Client: My target is a thioesterase domain-containing protein from Minwuia: MIRNEIRATPIFSDHMPIRVVEKANGRYVLETEFSDYHLNAAGSVHGGMLSAFLDCGLAGGGASAVDDGRGKYGVTMTMTVNFVREARPGLLRCEAVVIGGGRATKFVEAKLYDDGPGAVATASGAVRVIDL

My starting binder is this nanobody: QVQLQESGGGLVQPGGSLRLSCAASGRTENAILEGWFRQAPGKGREFVASIVPEIGDPDYTDSVKGRFTISRDNAKNTMYLQMNNLKPEDTATYYCARLEVPSSFSIGSSKTHWGQGTQVTVSS

In silico complex, binder last:
Amino acid sequence: MIRNEIRATPIFSDHMPIRVVEKANGRYVLETEFSDYHLNAAGSVHGGMLSAFLDCGLAGGGASAVDDGRGKYGVTMTMTVNFVREARPGLLRCEAVVIGGGRATKFVEAKLYDDGPGAVATASGAVRVIDL
Amino acid sequence: QVQLQESGGGLVQPGGSLRLSCAASGRTENAILEGWFRQAPGKGREFVASIVPEIGDPDYTDSVKGRFTISRDNAKNTMYLQMNNLKPEDTATYYCARLEVPSSFSIGSSKTHWGQGTQVTVSS
Repeated sequence: MIRNEIRATPIFSDHMPIRVVEKANGRYVLETEFSDYHLNAAGSVHGGMLSAFLDCGLAGGGASAVDDGRGKYGVTMTMTVNFVREARPGLLRCEAVVIGGGRATKFVEAKLYDDGPGAVATASGAVRVIDL
Repeated sequence: QVQLQESGGGLVQPGGSLRLSCAASGRTENAILEGWFRQAPGKGREFVASIVPEIGDPDYTDSVKGRFTISRDNAKNTMYLQMNNLKPEDTATYYCARLEVPSSFSIGSSKTHWGQGTQVTVSS
């Protein structure tokens, strides 16, 4: 392929790689590694990065709860985030749970954990589910 | 607009393996969902596997879990389906699909694009 005729599209995972570690029964668990690249000026993981990670949990959690014979993509329609405490860099885990909704719209809650006690942030939101 | 080209189909014995490729070329937009469907003669098109390009979250129909693996090469804008332990029931025309969001960034204007299909035949 001649480079100047087709351009590679940037992909979110190049900047915040995510691993899906659980996906079943309305539960959706993600992990990612936050490094110095993702920090705010105070040395904590930037709230925007935590919000992006929570969004992935809500969207993927909502999509994964639809049980039919098609690929699914979740689009977050609303998200409310509570930043409970400063998050330390390193491995973070997002645990999302579908709490209700119909086939097209799911209500999802998510919590983020670093290697310390308790959640560092939480989110709740509504997710629209789109078929392939 | 995007053009999708499947390759890698063929005739294989039961238990064998094939790797399908779907190359995206031309004027592409952001893909939010990509996947594979298949259609056997006299049957409807059925979902096989999908992947979310943004985060690499694969999903599979039950009959292929553990045997098929979907992946992509971001640099080549190419999606793959590794098919292992193939069975006669896997015989079908396989189509790749790509759901793009247009430059206006309206999810309601998203459009699924399809390839031409590649034949997979599993026969002894």

Consultant: Every structure and effect on binding here is a computed prediction, not a measurement.

Client: Numbering each chain sequentially, is the binder with isoleucine 32 to serine and lysine 111 to glutamate a weaker or stronger partner?

Consultant: Much weaker, the prediction says. In CDR1, Ile32 rests against target Tyr73, and serine offers that ring less nonpolar surface. Lys111 in CDR3 has no stable contact. The variant cannot be placed reliably, so the starting design remains the reference.

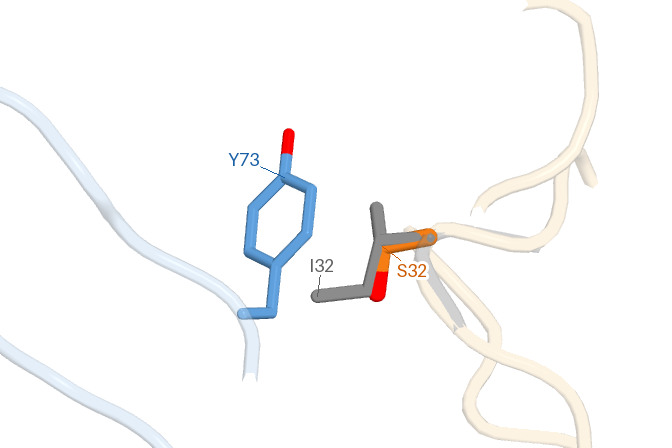
Isoleucine 32 to serine, overlaid on the reference pose by target Tyr73, with the old side chain gray, the new orange and the target blue. Throughout, dashed lines are the polar contacts of just the one model drawn; the text follows the consensus of the predictions, so the two can differ.

Client: Should I expect leucine 33 to phenylalanine with alanine 97 to glycine to change binding?

Consultant: Expect a large change for the worse. Binder Leu33 nestles against target Gly71, Lys72, Tyr73 and Leu132, and Ala97 also meets Leu132. A ring might crowd this patch while glycine removes packing, though the variant's position is uncertain.

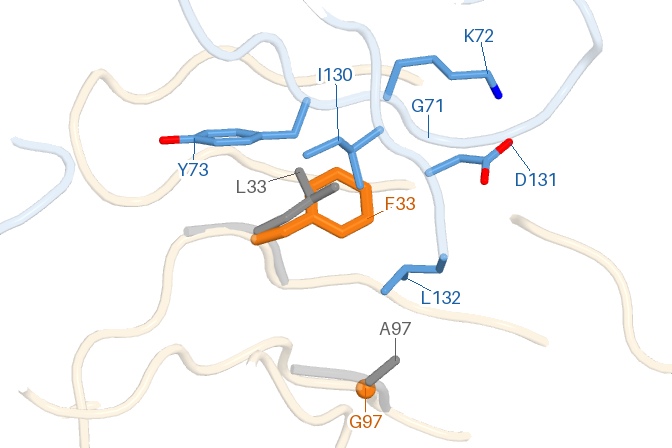
Leucine 33 to phenylalanine and alanine 97 to glycine, near target Tyr73 and Leu132.

Client: Is isoleucine 32 to serine with serine 109 to glycine harmful or helpful?

Consultant: Very harmful, as modelled, with no dependable pose. Ser109 in CDR3 has no lasting contact, but glycine could loosen the loop. Reduced packing on target Tyr73 is another possibility.

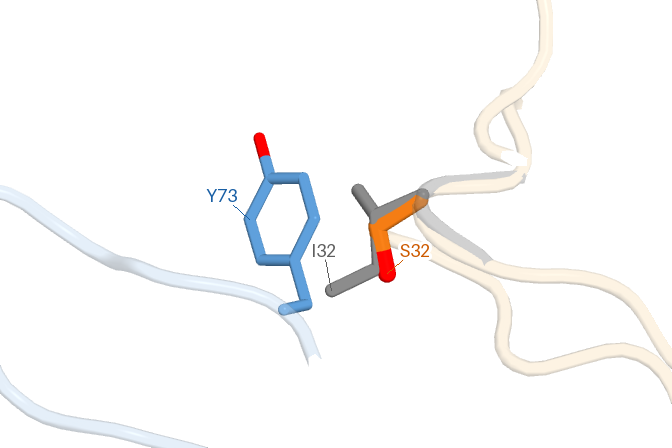
Isoleucine 32 to serine, overlaid on the reference pose by target Tyr73.

Client: Do glutamate 54 to glutamine and aspartate 57 to tyrosine bring stronger binding?

Consultant: No, predicted binding weakens greatly, and the pose becomes uncertain. In CDR2, Glu54 touches target Phe12 and hydrogen-bonds to Ser13 through backbone atoms. Asp57 lies against target Val20, hydrogen-bonds to Tyr28 and forms a salt bridge with Lys23, which tyrosine cannot replace.

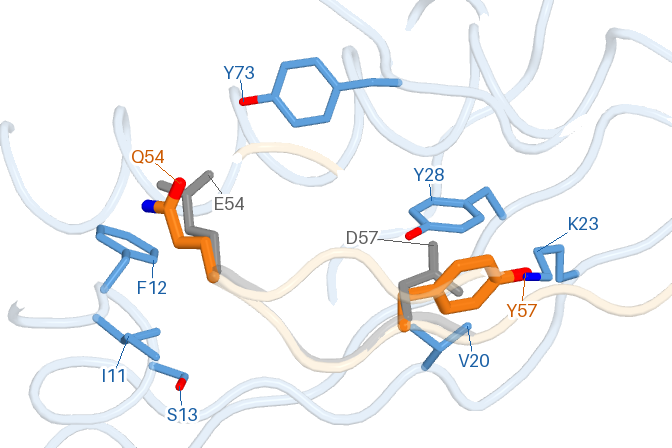
Glutamate 54 to glutamine and aspartate 57 to tyrosine, overlaid on the reference pose near target Ser13, Lys23 and Tyr28.

Client: Do serine 50 to leucine and proline 53 to serine weaken the interaction?

Consultant: Yes, severely in the prediction, leaving no trustworthy placement. Binder Ser50 only grazes target Gly71 and Leu132, as Pro53 does Ile11 and Ser13. Leucine may need too much room, or serine may relax CDR2.

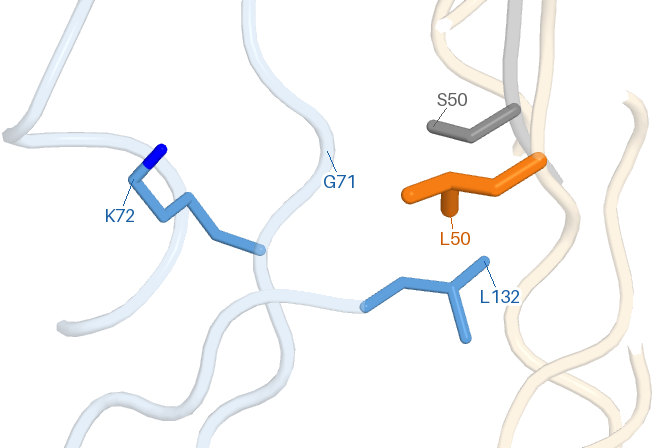
Serine 50 to leucine, near target Gly71, Lys72 and Leu132.

Client: Tell me whether aspartate 57 to asparagine with leucine 99 to serine binds better or worse.

Consultant: Far worse, by the calculation, with no settled pose. Asparagine keeps aspartate's size but lacks the charge that pairs with target Lys23. Serine in CDR3 gives up the hydrophobic side chain that meets target Leu132. Either could matter.

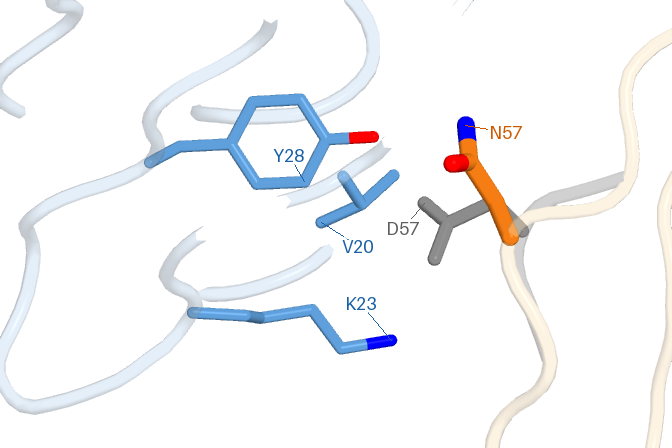
Aspartate 57 to asparagine, overlaid on the reference pose near target Val20, Lys23 and Tyr28.

Client: Do aspartate 59 to glycine and leucine 99 to isoleucine make a weaker or stronger partner?

Consultant: A much weaker one is predicted, without a reliable pose. Binder Asp59 just brushes target Lys23, so glycine removes a nearby negative charge. Isoleucine branches closer to the backbone than leucine and may fit target Leu132 less well.

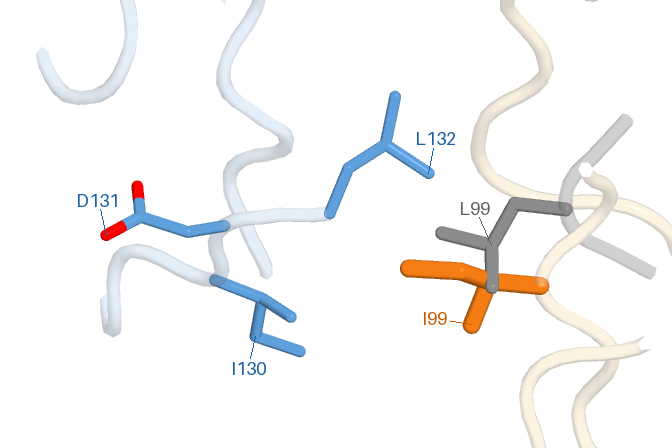
Leucine 99 to isoleucine, near target Ile130, Asp131 and Leu132.

Client: Should glutamate 34 to methionine with aspartate 57 to tryptophan leave binding intact?

Consultant: No, expect it to worsen. Binder Glu34 hardly reaches target Leu132, while tryptophan puts a bulky, neutral ring in place of the salt bridge to target Lys23. That is a plausible cause, though the pose is unresolved.

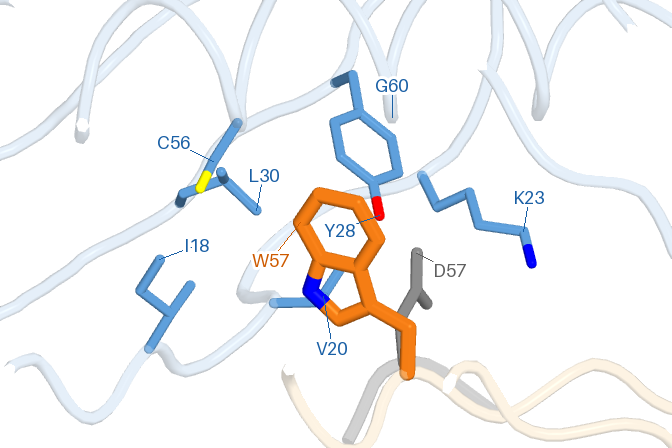
Aspartate 57 to tryptophan, near target Val20, Lys23 and Tyr28.

Client: Is isoleucine 32 to serine with glycine 56 to proline harmful or helpful?

Consultant: Helpful, according to the prediction, and this becomes the reference. Binder Ser32 still touches target Tyr73. Pro56, like the glycine, has no stable contact, but binder Ile55 now reaches target Cys56, and Val101 meets target Tyr73 and Ile130. Proline may stiffen CDR2 in a useful shape. Ser32 fared badly with other partners, so its effect may depend on context; neither substitution is isolated.

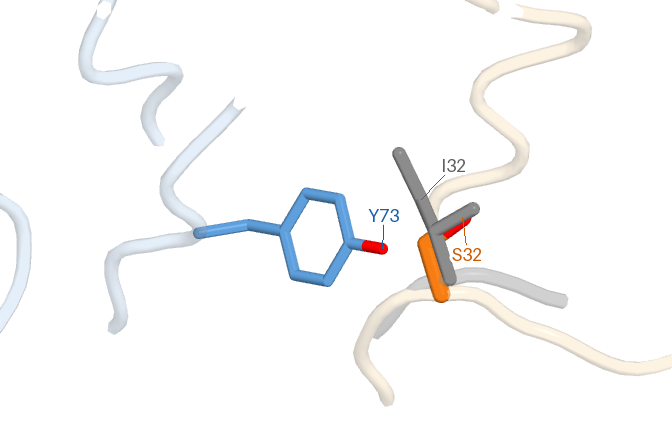
Isoleucine 32 to serine, beside target Tyr73.

Client: Do isoleucine 107 to aspartate and threonine 112 to phenylalanine strengthen binding?

Consultant: No, modelled binding falls sharply. In CDR3, Ile107 lies on target Val75, Arg128 and Ile130; aspartate holds none of them, probably because this largely nonpolar patch suits a charge poorly. Binder Phe112 gains a firmer contact with target Leu132 and Phe105 reaches Met77, but Ala97 loses target Leu132 and Leu99 loses Ile130.

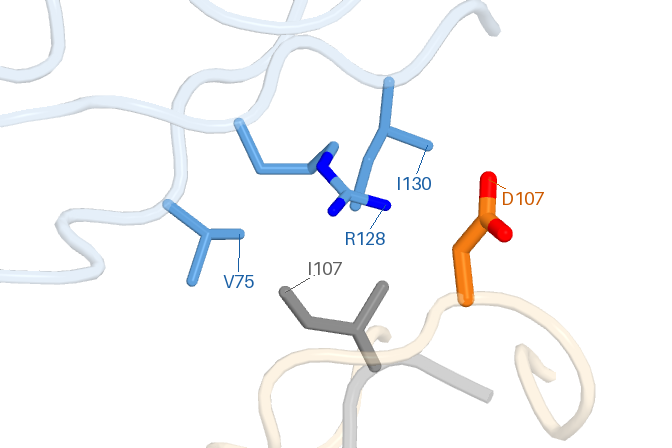
Isoleucine 107 to aspartate, near target Val75, Arg128 and Ile130.

Client: Do leucine 33 to isoleucine and glutamate 34 to histidine weaken the interaction?

Consultant: Yes, in the prediction. Binder Ile33 keeps target Tyr73 and Leu132 but loses Gly71 and Lys72, and His34 makes no lasting contact. The binder shifts: its Asp59 and Pro102 find new contacts, while Ser32, Ile55 and Ala97 lose theirs with target Tyr73, Cys56 and Leu132, respectively. Leucine's shape may matter here.

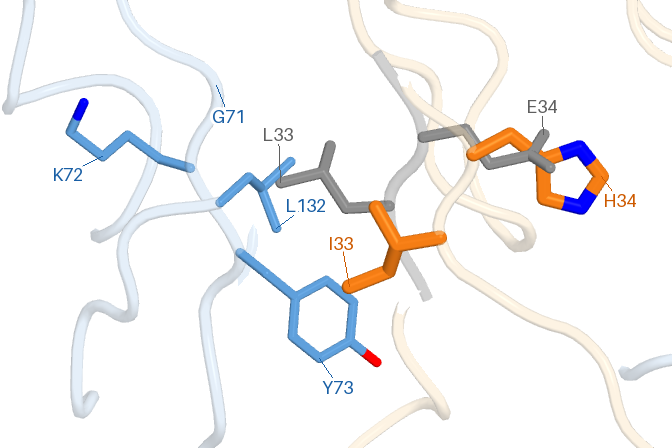
Leucine 33 to isoleucine and glutamate 34 to histidine, near target Gly71, Lys72, Tyr73 and Leu132.

Client: Tell me how aspartate 57 to methionine with proline 58 to tyrosine compares.

Consultant: Far worse, as computed, with no clear pose. Methionine cannot reproduce aspartate's polar bonds to target Lys23 and Tyr28. Binder Pro58 hydrogen-bonds to that lysine through its backbone, which tyrosine could do in principle.

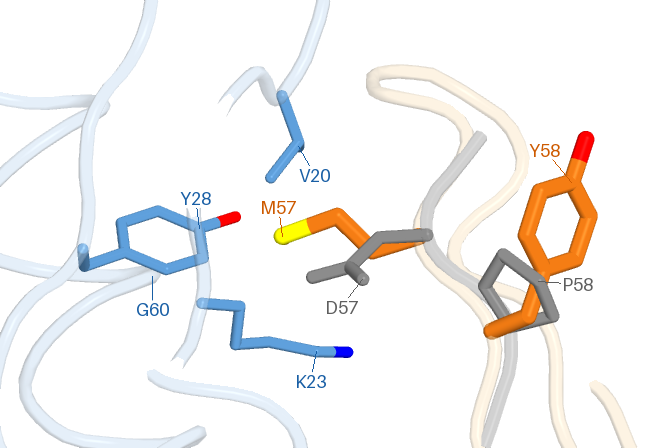
Aspartate 57 to methionine and proline 58 to tyrosine, overlaid on the reference pose near target Lys23 and Tyr28.

Client: Is the variant with serine 50 to glutamate and aspartate 57 to asparagine weaker or stronger?

Consultant: Much weaker in the model, and not reliably placed. Glutamate adds bulk and charge where serine skims target Gly71 and Leu132, while asparagine again forfeits the salt bridge to target Lys23.

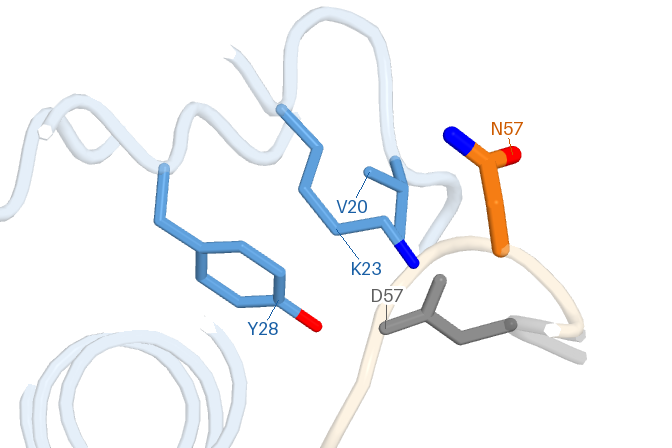
Aspartate 57 to asparagine, overlaid on the reference pose near target Val20, Lys23 and Tyr28.

Client: Should I expect glutamate 29 to serine with serine 32 to alanine to change binding?

Consultant: Expect a change for the worse. Binder position 29 has no stable contact either way, and Ala32 still meets target Tyr73. Yet binder Val101 loses target Tyr73 and Ile130, suggesting an indirect effect on CDR3 that the local contacts do not explain.

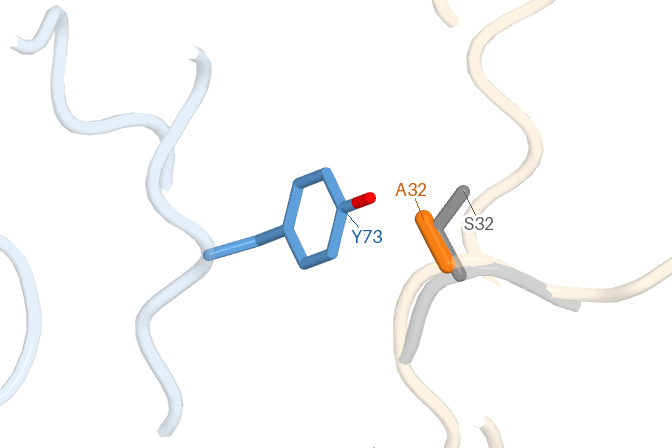
Serine 32 to alanine, beside target Tyr73.

Client: Is asparagine 30 to serine with leucine 33 to lysine harmful or helpful?

Consultant: Harmful, the model suggests. Binder Asn30 touches target Ile11 and hydrogen-bonds to Thr9's backbone; the shorter serine does neither. Binder Lys33 hydrogen-bonds to target Lys72's backbone and keeps Tyr73, but loses Gly71 and Leu132. Binder Leu99 and Thr112 gain packing, apparently too little to compensate, while Phe47 loses target Gly69 and Pro58 loses Lys23.

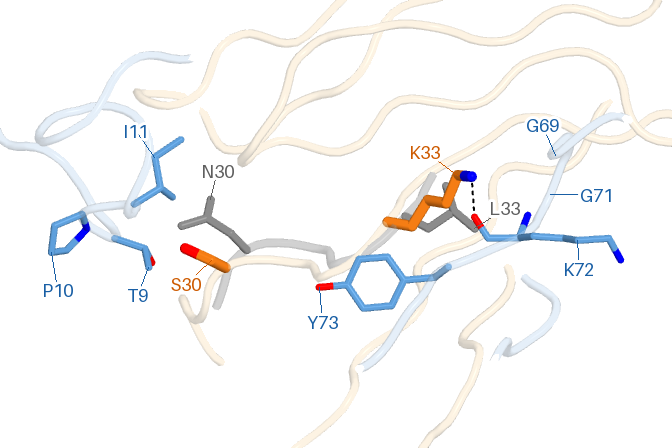
Asparagine 30 to serine and leucine 33 to lysine, near target Thr9, Ile11, Lys72 and Tyr73.

Client: Do serine 32 to phenylalanine and threonine 112 to isoleucine bring stronger binding?

Consultant: No, predicted binding is far weaker, with no credible pose. Phenylalanine may be too large beside target Tyr73. Binder Thr112 only skims target Leu132, but isoleucine there could also contribute.

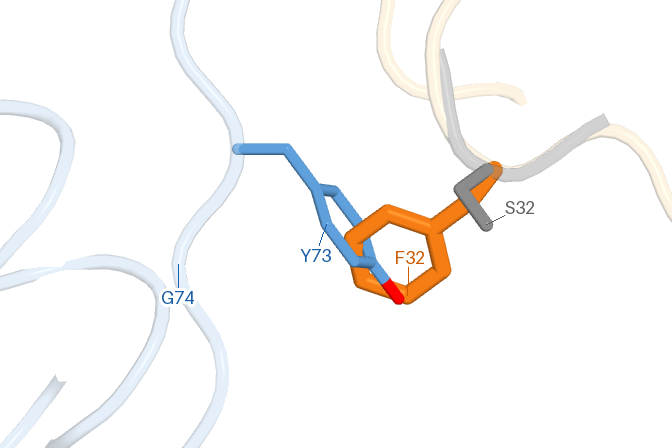
Serine 32 to phenylalanine, overlaid on the reference pose near target Tyr73 and Gly74.

Client: Do proline 58 to glutamate and serine 104 to glutamine weaken the interaction?

Consultant: No, the predicted interaction tightens, making this the reference. Binder Glu58 keeps the backbone hydrogen bond to target Lys23 and adds negative charge nearby. In CDR3, Ser104 only grazes target Val75 and Thr76, whereas the longer glutamine settles against Met77. Either substitution, or both, could be responsible.

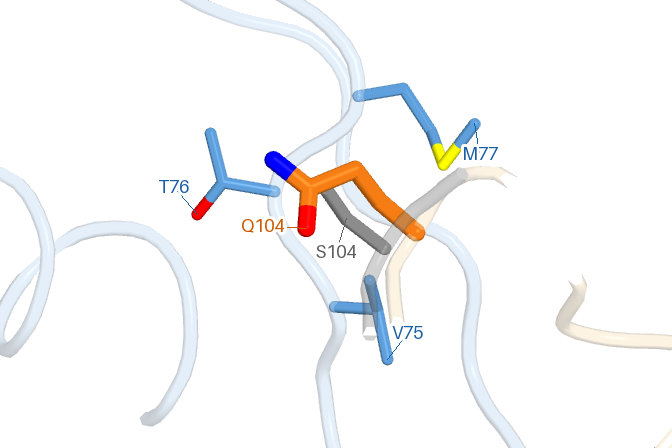
Serine 104 to glutamine, near target Val75, Thr76 and Met77.

Client: Tell me whether glycine 26 to tryptophan with proline 53 to serine is better or worse.

Consultant: Neither; predicted binding is about equal, so the reference stays. Binder position 26 makes no lasting contact before or after, and Ser53 gives up only proline's glancing touch on target Ile11 and Ser13. This hints that Leu50 caused the earlier loss alongside Ser53, although the background differs.

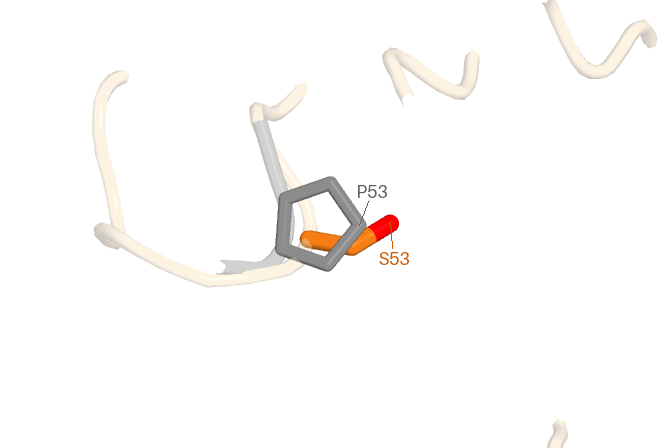
Proline 53 to serine, with no target residue close enough to be drawn.

Client: Which design is best overall?

Consultant: The one carrying isoleucine 32 to serine, glycine 56 to proline, proline 58 to glutamate and serine 104 to glutamine. It is predicted to bind far better than the start, with moderate confidence in the interface.

Its sequence is: QVQLQESGGGLVQPGGSLRLSCAASGRTENASLEGWFRQAPGKGREFVASIVPEIPDEDYTDSVKGRFTISRDNAKNTMYLQMNNLKPEDTATYYCARLEVPSQFSIGSSKTHWGQGTQVTVSS

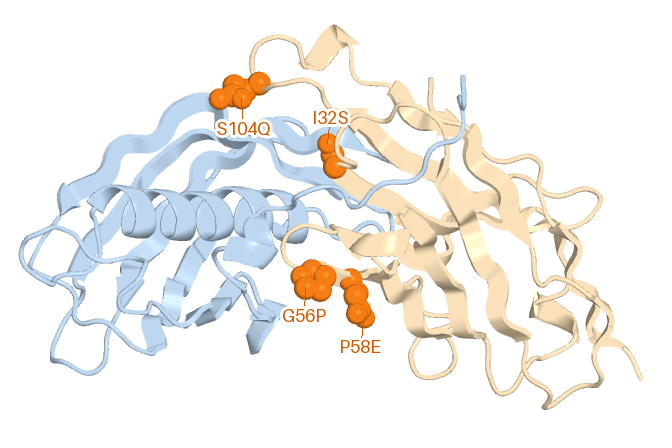
The final complex, with the target pale blue, the binder pale orange and the substituted side chains as orange spheres.

Client: What does this target want from a binder?

Consultant: The predictions favor an acidic CDR2 around target Lys23. Binder Asp57 and Asp59 form salt bridges with it, Glu58 adds a backbone hydrogen bond, and Asp57 also bonds to target Tyr28. Nearby, binder Glu54 hydrogen-bonds to target Ser13, and Ile55 meets Ile18 and Cys56.

Elsewhere they favor well-fitted nonpolar side chains. Binder Leu33, Val52 and Val101 gather around target Tyr73; Leu33, Phe37 and Ala97 cover target Leu132; and Phe47 lies along target Gly69 to Gly71. Binder Leu99 and Ile107 meet target Ile130, with Ile107 and Gln104 reaching Met77. The small Ser32 is favored together with Pro56.

They argue against neutral residues at binder position 57, charge at 107, replacing Leu33 or Leu99, and extra bulk at 32 or 50. Since substitutions always come in pairs, each of these preferences remains an inference.